Side-chain swaps in a minibinder against a Sphingobium head-tail connector protein

The target is a head-tail connector protein from Sphingobium sp. JS3065, possibly just one domain of it. The site is a stretch of helical surface with loops beside it, and the binder is a 76-residue helical minibinder.

Target sequence: MVALITTAEAKTQLGVLSDDQDATIALDAEMATDIVMGYIKKDAAEQEWTAETVPFRIKAAIILVLRALFFSDEGEPLSDAAKALLHRDRDPAVA

Starting binder: SEDEEEEVRHMLRIIARYMEMLREQIREIMENNPPDDEGAQRQIRFILRKIRRLARWFMEYMRRLAELLARRLRQQ

A model of the two together, with the target as the first chain:
């Protein structure tokens, strides 16, 4: 599975300065990507998306999920705010 | 709905896969560091907290799936 956010970008978004959590952060980034792409029911390879080409709204939703995974805040990993960002990119038959 | 069920099943698969990958990270830390290394132990504790959180989410999604399945059976 590929992450649509780089580890460097993820560290910036999380405010992490040290390198000793890089492997775990990379895993959180992959998980966040999987969660978002599963919700919109699209495959990154089919869309030809990379961390550099992914649409901004998708990247923003991934960042929200990543922060939820890393900080362990309350609620579900895919927040209502993240779902709102993804609404236009999802099959309309679902809601 | 069937779409909701598939979303929950997909989330369960993701959570399960990532808990296993986190367990592998702990194994690698233990294999590559002395057992009393303070930094390695801090990393392991951090990863264990993440695994516990993922397990809680897994159980919550399992409960949601059970409710969706019960609702579908009542409608049949």

Every structure here is a model, and every gain, loss or lack of change is estimated by computation rather than measured.

On the target, one helix presents T24, L27, D28, M31, D34, I35 and Y39. Nearby are L69 and F70 on another helix, followed by a loop that includes S72 through L78. The binder's first helix runs along the target's L27 to I35 face, while its second reaches L69, F70 and the loop. I compare each mutant with the reference, meaning the best design so far, which is initially the starting binder.

The first mutant is I47L, in the binder's second helix, where the isoleucine only grazes target T24. The swap is predicted to impair binding. Leucine packs against T24, but binder L22 loses target L27, and binder Q43 loses its hydrogen bond to the backbone of target D20. Moving the side chain's branch point may nudge the neighboring contacts out of place. I47 stays.

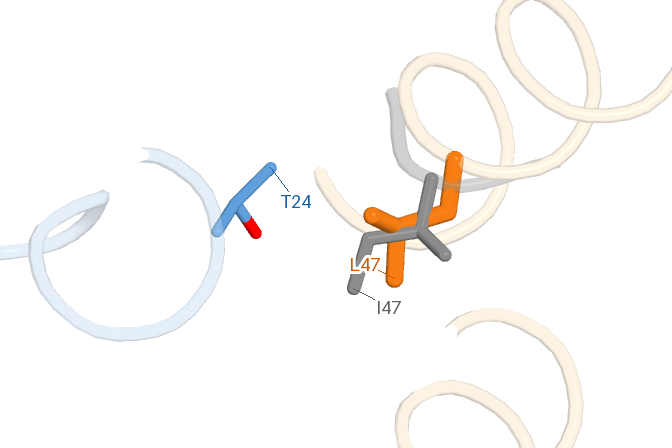
I47L beside target T24, with the old side chain in gray, the new one in orange and target residues in blue. Each close-up shows one of several predicted models, with close polar atoms joined by dashes; the text counts only contacts that most of the models share.

Next is E7F, in the first helix, where the glutamate forms a salt bridge with target R90. This one is predicted to boost binding, and it becomes the reference. The phenylalanine packs on target Y39 and L78. Binder E6 also gains a salt bridge with target K41 and binder H10 a hydrogen bond to the backbone of target D34, although binder Y18 stops packing on D34. Covering a nonpolar patch with a ring is probably worth more than the old ion pair, which had to compete with water.

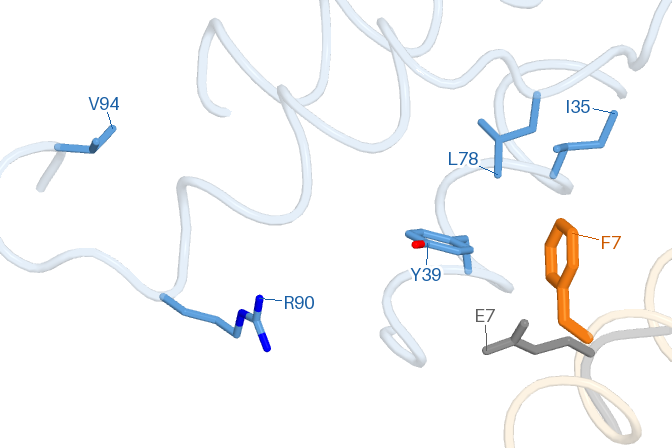
E7F with target I35, Y39, L78, R90 and V94.

F7L replaces that ring, which rests on target Y39 and L78, with a smaller hydrophobe. Binding is predicted to diminish, so F7 is kept. Leucine reaches the same partners, and elsewhere binder R53 loses its packing on target D73. The list of partners explains little here, but a broad, flat ring likely covers the patch better than a branched aliphatic chain.

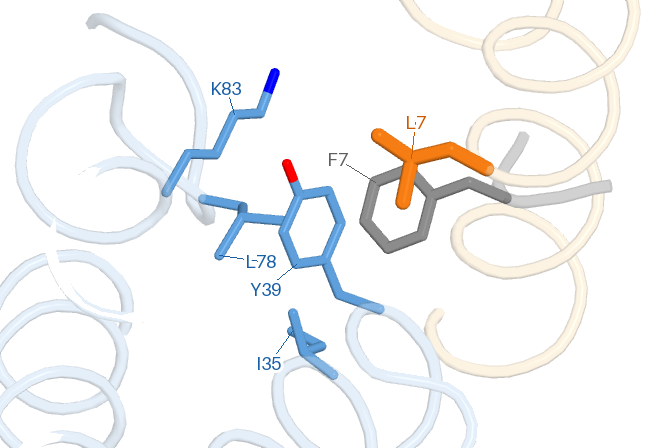
F7L with target I35, Y39, L78 and K83.

One turn along the helix, H10Y changes a histidine that lies against target G38 and hydrogen-bonds to the backbone of target D34. Predicted binding is about the same, and H10 remains. Tyrosine keeps both interactions and adds packing on D34, while binder I14 loses target I35. Glycine leaves room on a helix surface, and either ring seems able to use it.

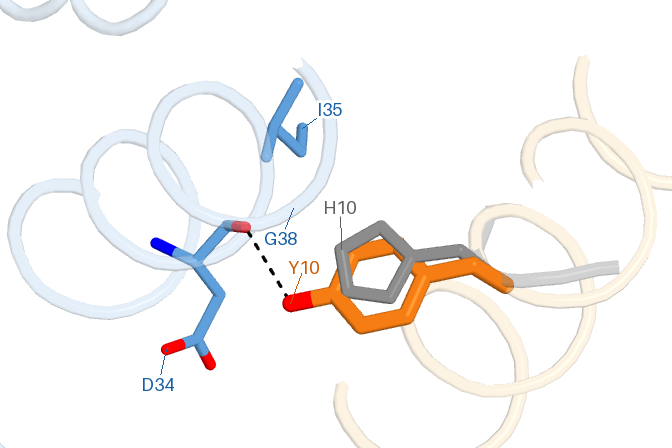
H10Y with target D34, I35 and G38.

R64K alters a second-helix arginine that has no consistent contact with the target in this reference. The swap is predicted to leave binding essentially unchanged and is not carried forward. Lysine finds no lasting partner either, as seems reasonable for an exchange of long, positive side chains at the edge of the site.

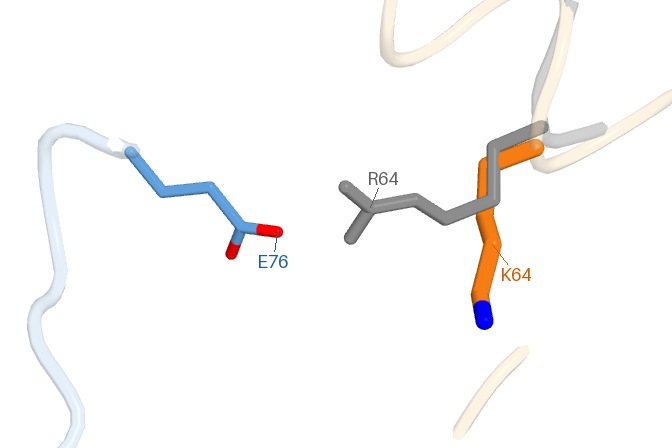
R64K with target E76.

F7W puts a larger ring in place of the phenylalanine on target Y39 and L78. The prediction is for little change in binding, so the reference keeps F7. Tryptophan holds both partners and also reaches target I35, and binder Y61 gains a hydrogen bond to target E76. Taken with the leucine result, this suggests that the patch suits an aromatic ring, with no further reward for going beyond phenylalanine's size.

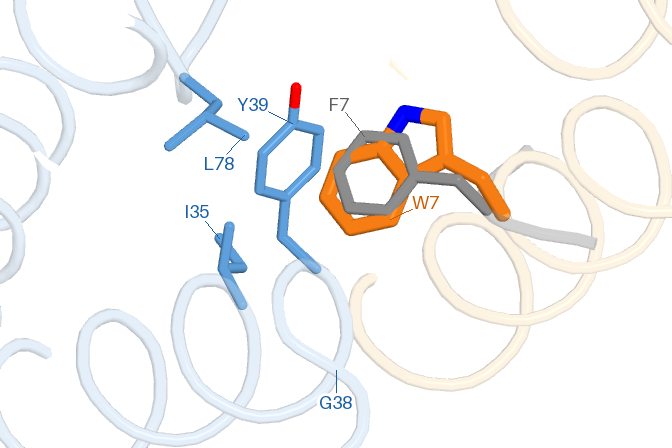
F7W with target I35, G38, Y39 and L78.

The next mutant combines I15L and K50L. I15, in the first helix, just brushes target M31. K50, in the second, packs on target T24, forms a salt bridge with D28 and hydrogen-bonds to the backbone of L69. Together the swaps are predicted to make little difference to binding, and neither is adopted. L15 remains marginal, while L50 gives up the polar interactions and packs on target L69 and F70. Smaller contacts shift around the first helix too. The new nonpolar packing may offset what the lysine provided, though the pair cannot separate the effect of each swap.

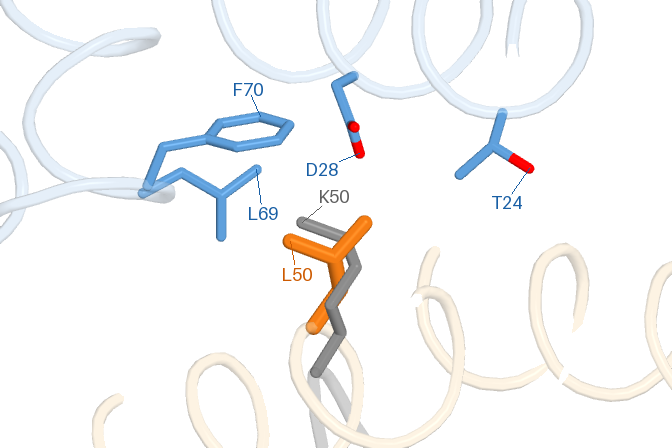
K50L, from the I15L and K50L mutant, with target T24, D28, L69 and F70.

Q25D changes a first-helix glutamine that hydrogen-bonds to target T24 and the backbone of A23, and packs on A23 and L27. It is predicted to impair binding, so Q25 stays. Aspartate makes only glancing contact with target L27, and binder Q43 loses its bond to the backbone of target D20. The likely trouble is that aspartate is shorter and lacks the amide hydrogens that glutamine can donate. It also brings negative charge to an already acidic region.

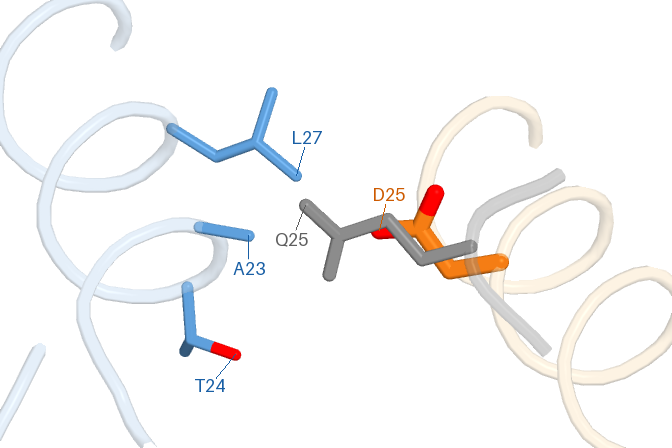
Q25D with target A23, T24 and L27.

F46N exchanges a second-helix ring, packed on target Q21 and F70, for a small polar group. Binding is predicted to hold roughly steady, and the reference is unchanged. Asparagine has no persistent target contact, while binder R53 trades a hydrogen bond to the backbone of target S72 for one to its side chain. F46 apparently contributes little, however convincing its aromatic contact looks.

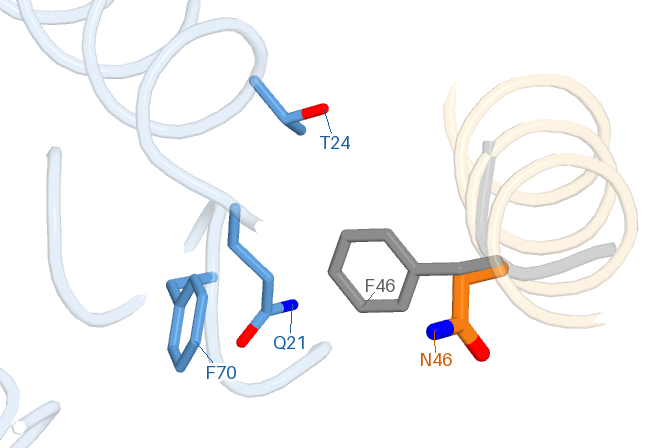
F46N with target Q21, T24 and F70.

M11R and K50Q come together. M11, in the first helix, packs on target I35, and K50 has its contacts with target T24, D28 and L69. This mutant is predicted to diminish binding sharply and is dropped. The binder adopts a different pose, in which R11 forms a salt bridge with target D28, bonds to the backbone of L69 and packs around L69 and F70. Q50 ends up only skimming target G38 and Y39. A charged arginine may be unwelcome beside I35, but neither swap can take the blame from this pair alone.

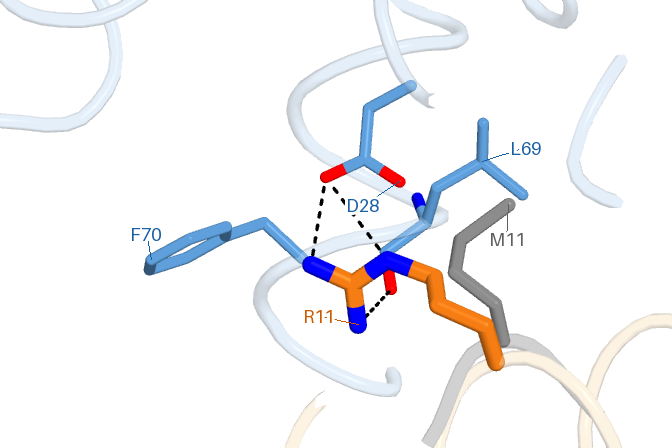
M11R with target D28, L69 and F70, with the old binder laid onto the new pose.

M11Q changes only the methionine that sits on target I35. A large drop in binding is predicted, and M11 is retained. Glutamine scarcely reaches I35, and binder H10 loses its bond to the backbone of target D34, though binder Y61 bonds to target E76. Since glutamine is about as long as methionine, the position probably needs nonpolar character as well as reach.

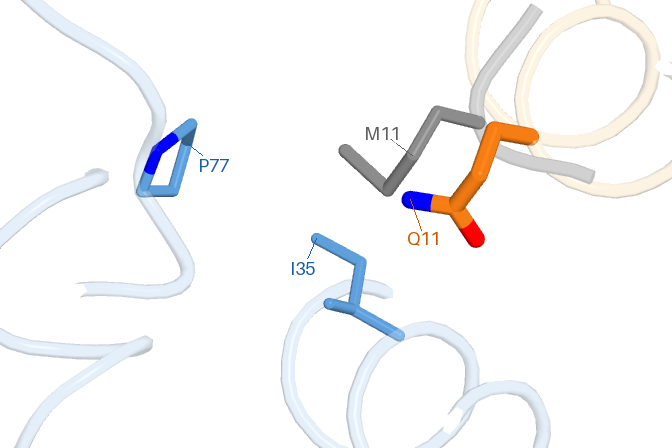
M11Q with target I35 and P77.

E6A and M11A together trim the glutamate paired with target K41 and the methionine against target I35. The pair is predicted to impair binding severely and is discarded. Neither alanine keeps a regular target contact. Binder F7 now touches target I35, but binder W57 loses target L69. A gap left at position 11 would fit the glutamine result, although the lost salt bridge may also contribute.

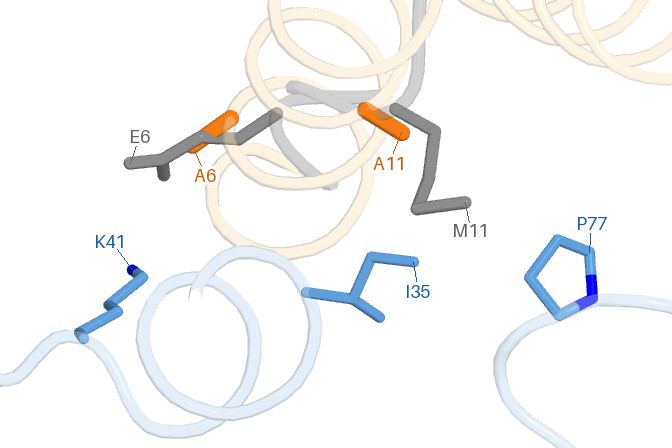
M11A and E6A with target I35, K41 and P77.

R17Y and R56H replace an arginine in each helix. R17 forms a salt bridge with target D34 and packs on target M1, whereas R56 is only loosely in touch with target D73. The combination is predicted to improve binding and becomes the reference, on top of E7F. Neither new side chain makes a steady contact. Binder Y61 now packs on and hydrogen-bonds to target E76, while binder Y18 and R53 lose hydrogen bonds to the target backbone. The contacts do not really explain the gain, since the Y61 bond also appeared in neutral and poorer mutants. The effect may be indirect, and it cannot be assigned to either swap.

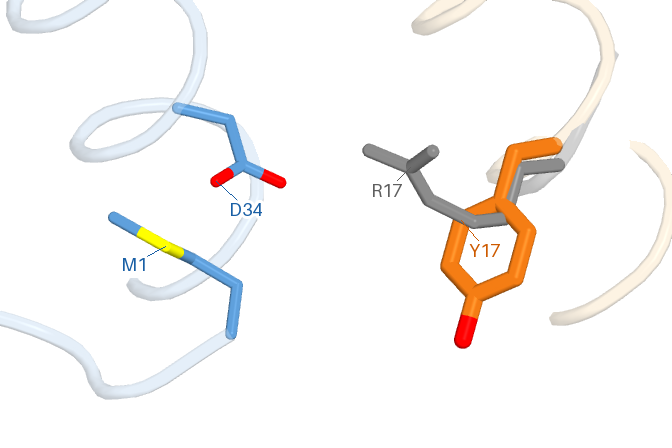
R17Y, from the R17Y and R56H mutant, with target M1 and D34.

I47H revisits the isoleucine at the fringe of target T24. Histidine is predicted to diminish binding, so I47 is kept. It packs on T24, as leucine did, with no other notable change in contacts. Closer contact evidently does not guarantee a benefit. Isoleucine's shape may simply fit better here, perhaps within the binder itself.

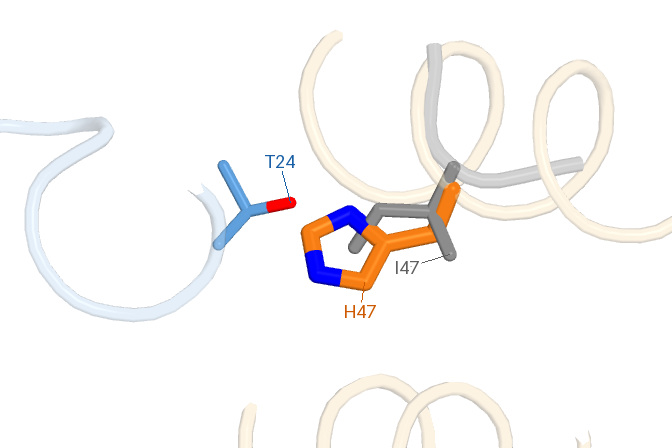
I47H with target T24.

K50L on its own removes the lysine that engages target T24, D28 and the L69 backbone. No appreciable change in binding is predicted, and K50 stays. Leucine touches those residues only lightly, while binder R53 picks up a hydrogen bond to the L69 backbone and loses one to the backbone of target D73. The salt bridge looks dispensable, possibly because R53 takes over part of the lysine's role.

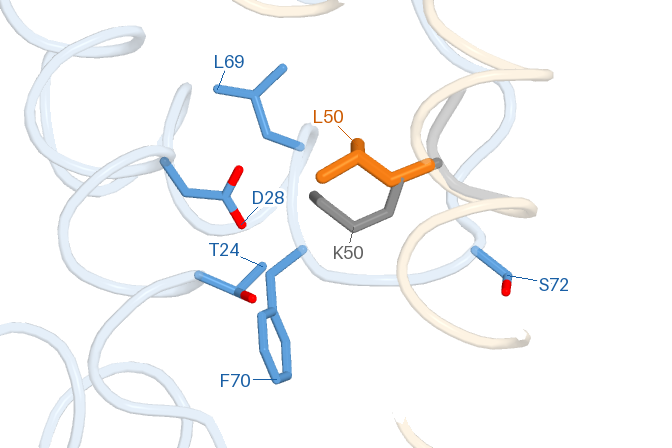
K50L with target T24, D28, L69, F70 and S72.

Another mutant pairs K50L with W57L. K50 again starts on target T24, D28 and L69, and W57, also in the second helix, lies across target G75, E76 and P77, hydrogen-bonding to the G75 backbone. These swaps are predicted to impair binding greatly, and the reference stands. L50 makes only faint contact, L57 keeps just P77, and binder M11 loses its own contact with P77. Because K50L alone was neutral, W57L is the likely cause. Leucine can neither span the loop as the indole does nor donate its hydrogen bond.

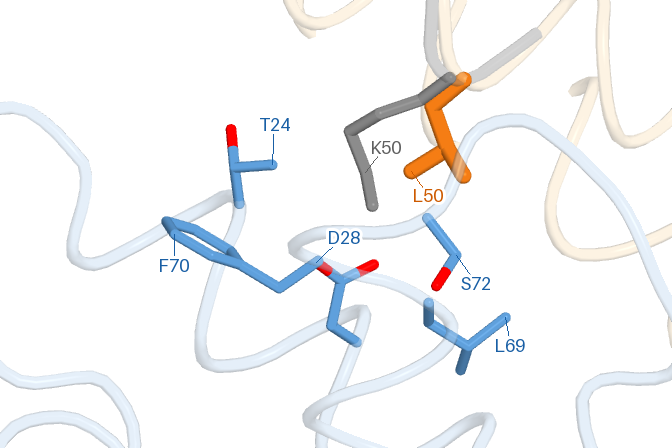
K50L, from the K50L and W57L mutant, with target T24, D28, L69, F70 and S72.

The best design overall carries E7F, R17Y and R56H. It is predicted to bind far better than the starting binder, and its interface is modelled with confidence.

Final binder: SEDEEEFVRHMLRIIAYYMEMLREQIREIMENNPPDDEGAQRQIRFILRKIRRLAHWFMEYMRRLAELLARRLRQQ

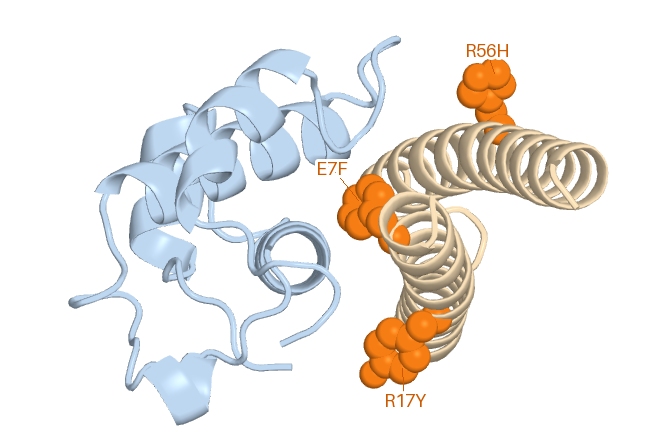
The whole final complex, with the target in pale blue, the binder in pale orange and side chains that differ from the start as orange spheres.

For this target, the predictions favor a nonpolar core made of an aromatic ring at binder position 7 on target Y39 and L78, methionine at 11 on target I35 and P77, and tryptophan at 57 across the target's G75 to P77 loop. They also favor glutamine at 25 for hydrogen bonding to target A23 and T24, isoleucine at 47, and Y17 with H56 as a pair. Binder I14, Y18, M21, L22 and L54 cover the target helix around L27 and M31 in the model, but were never swapped. Positions 10, 46, 50 and 64 tolerate the particular replacements described, with no predicted gain. The changes to avoid are a polar or tiny side chain at 11, leucine at 7 or 57, aspartate at 25, and leucine or histidine at 47.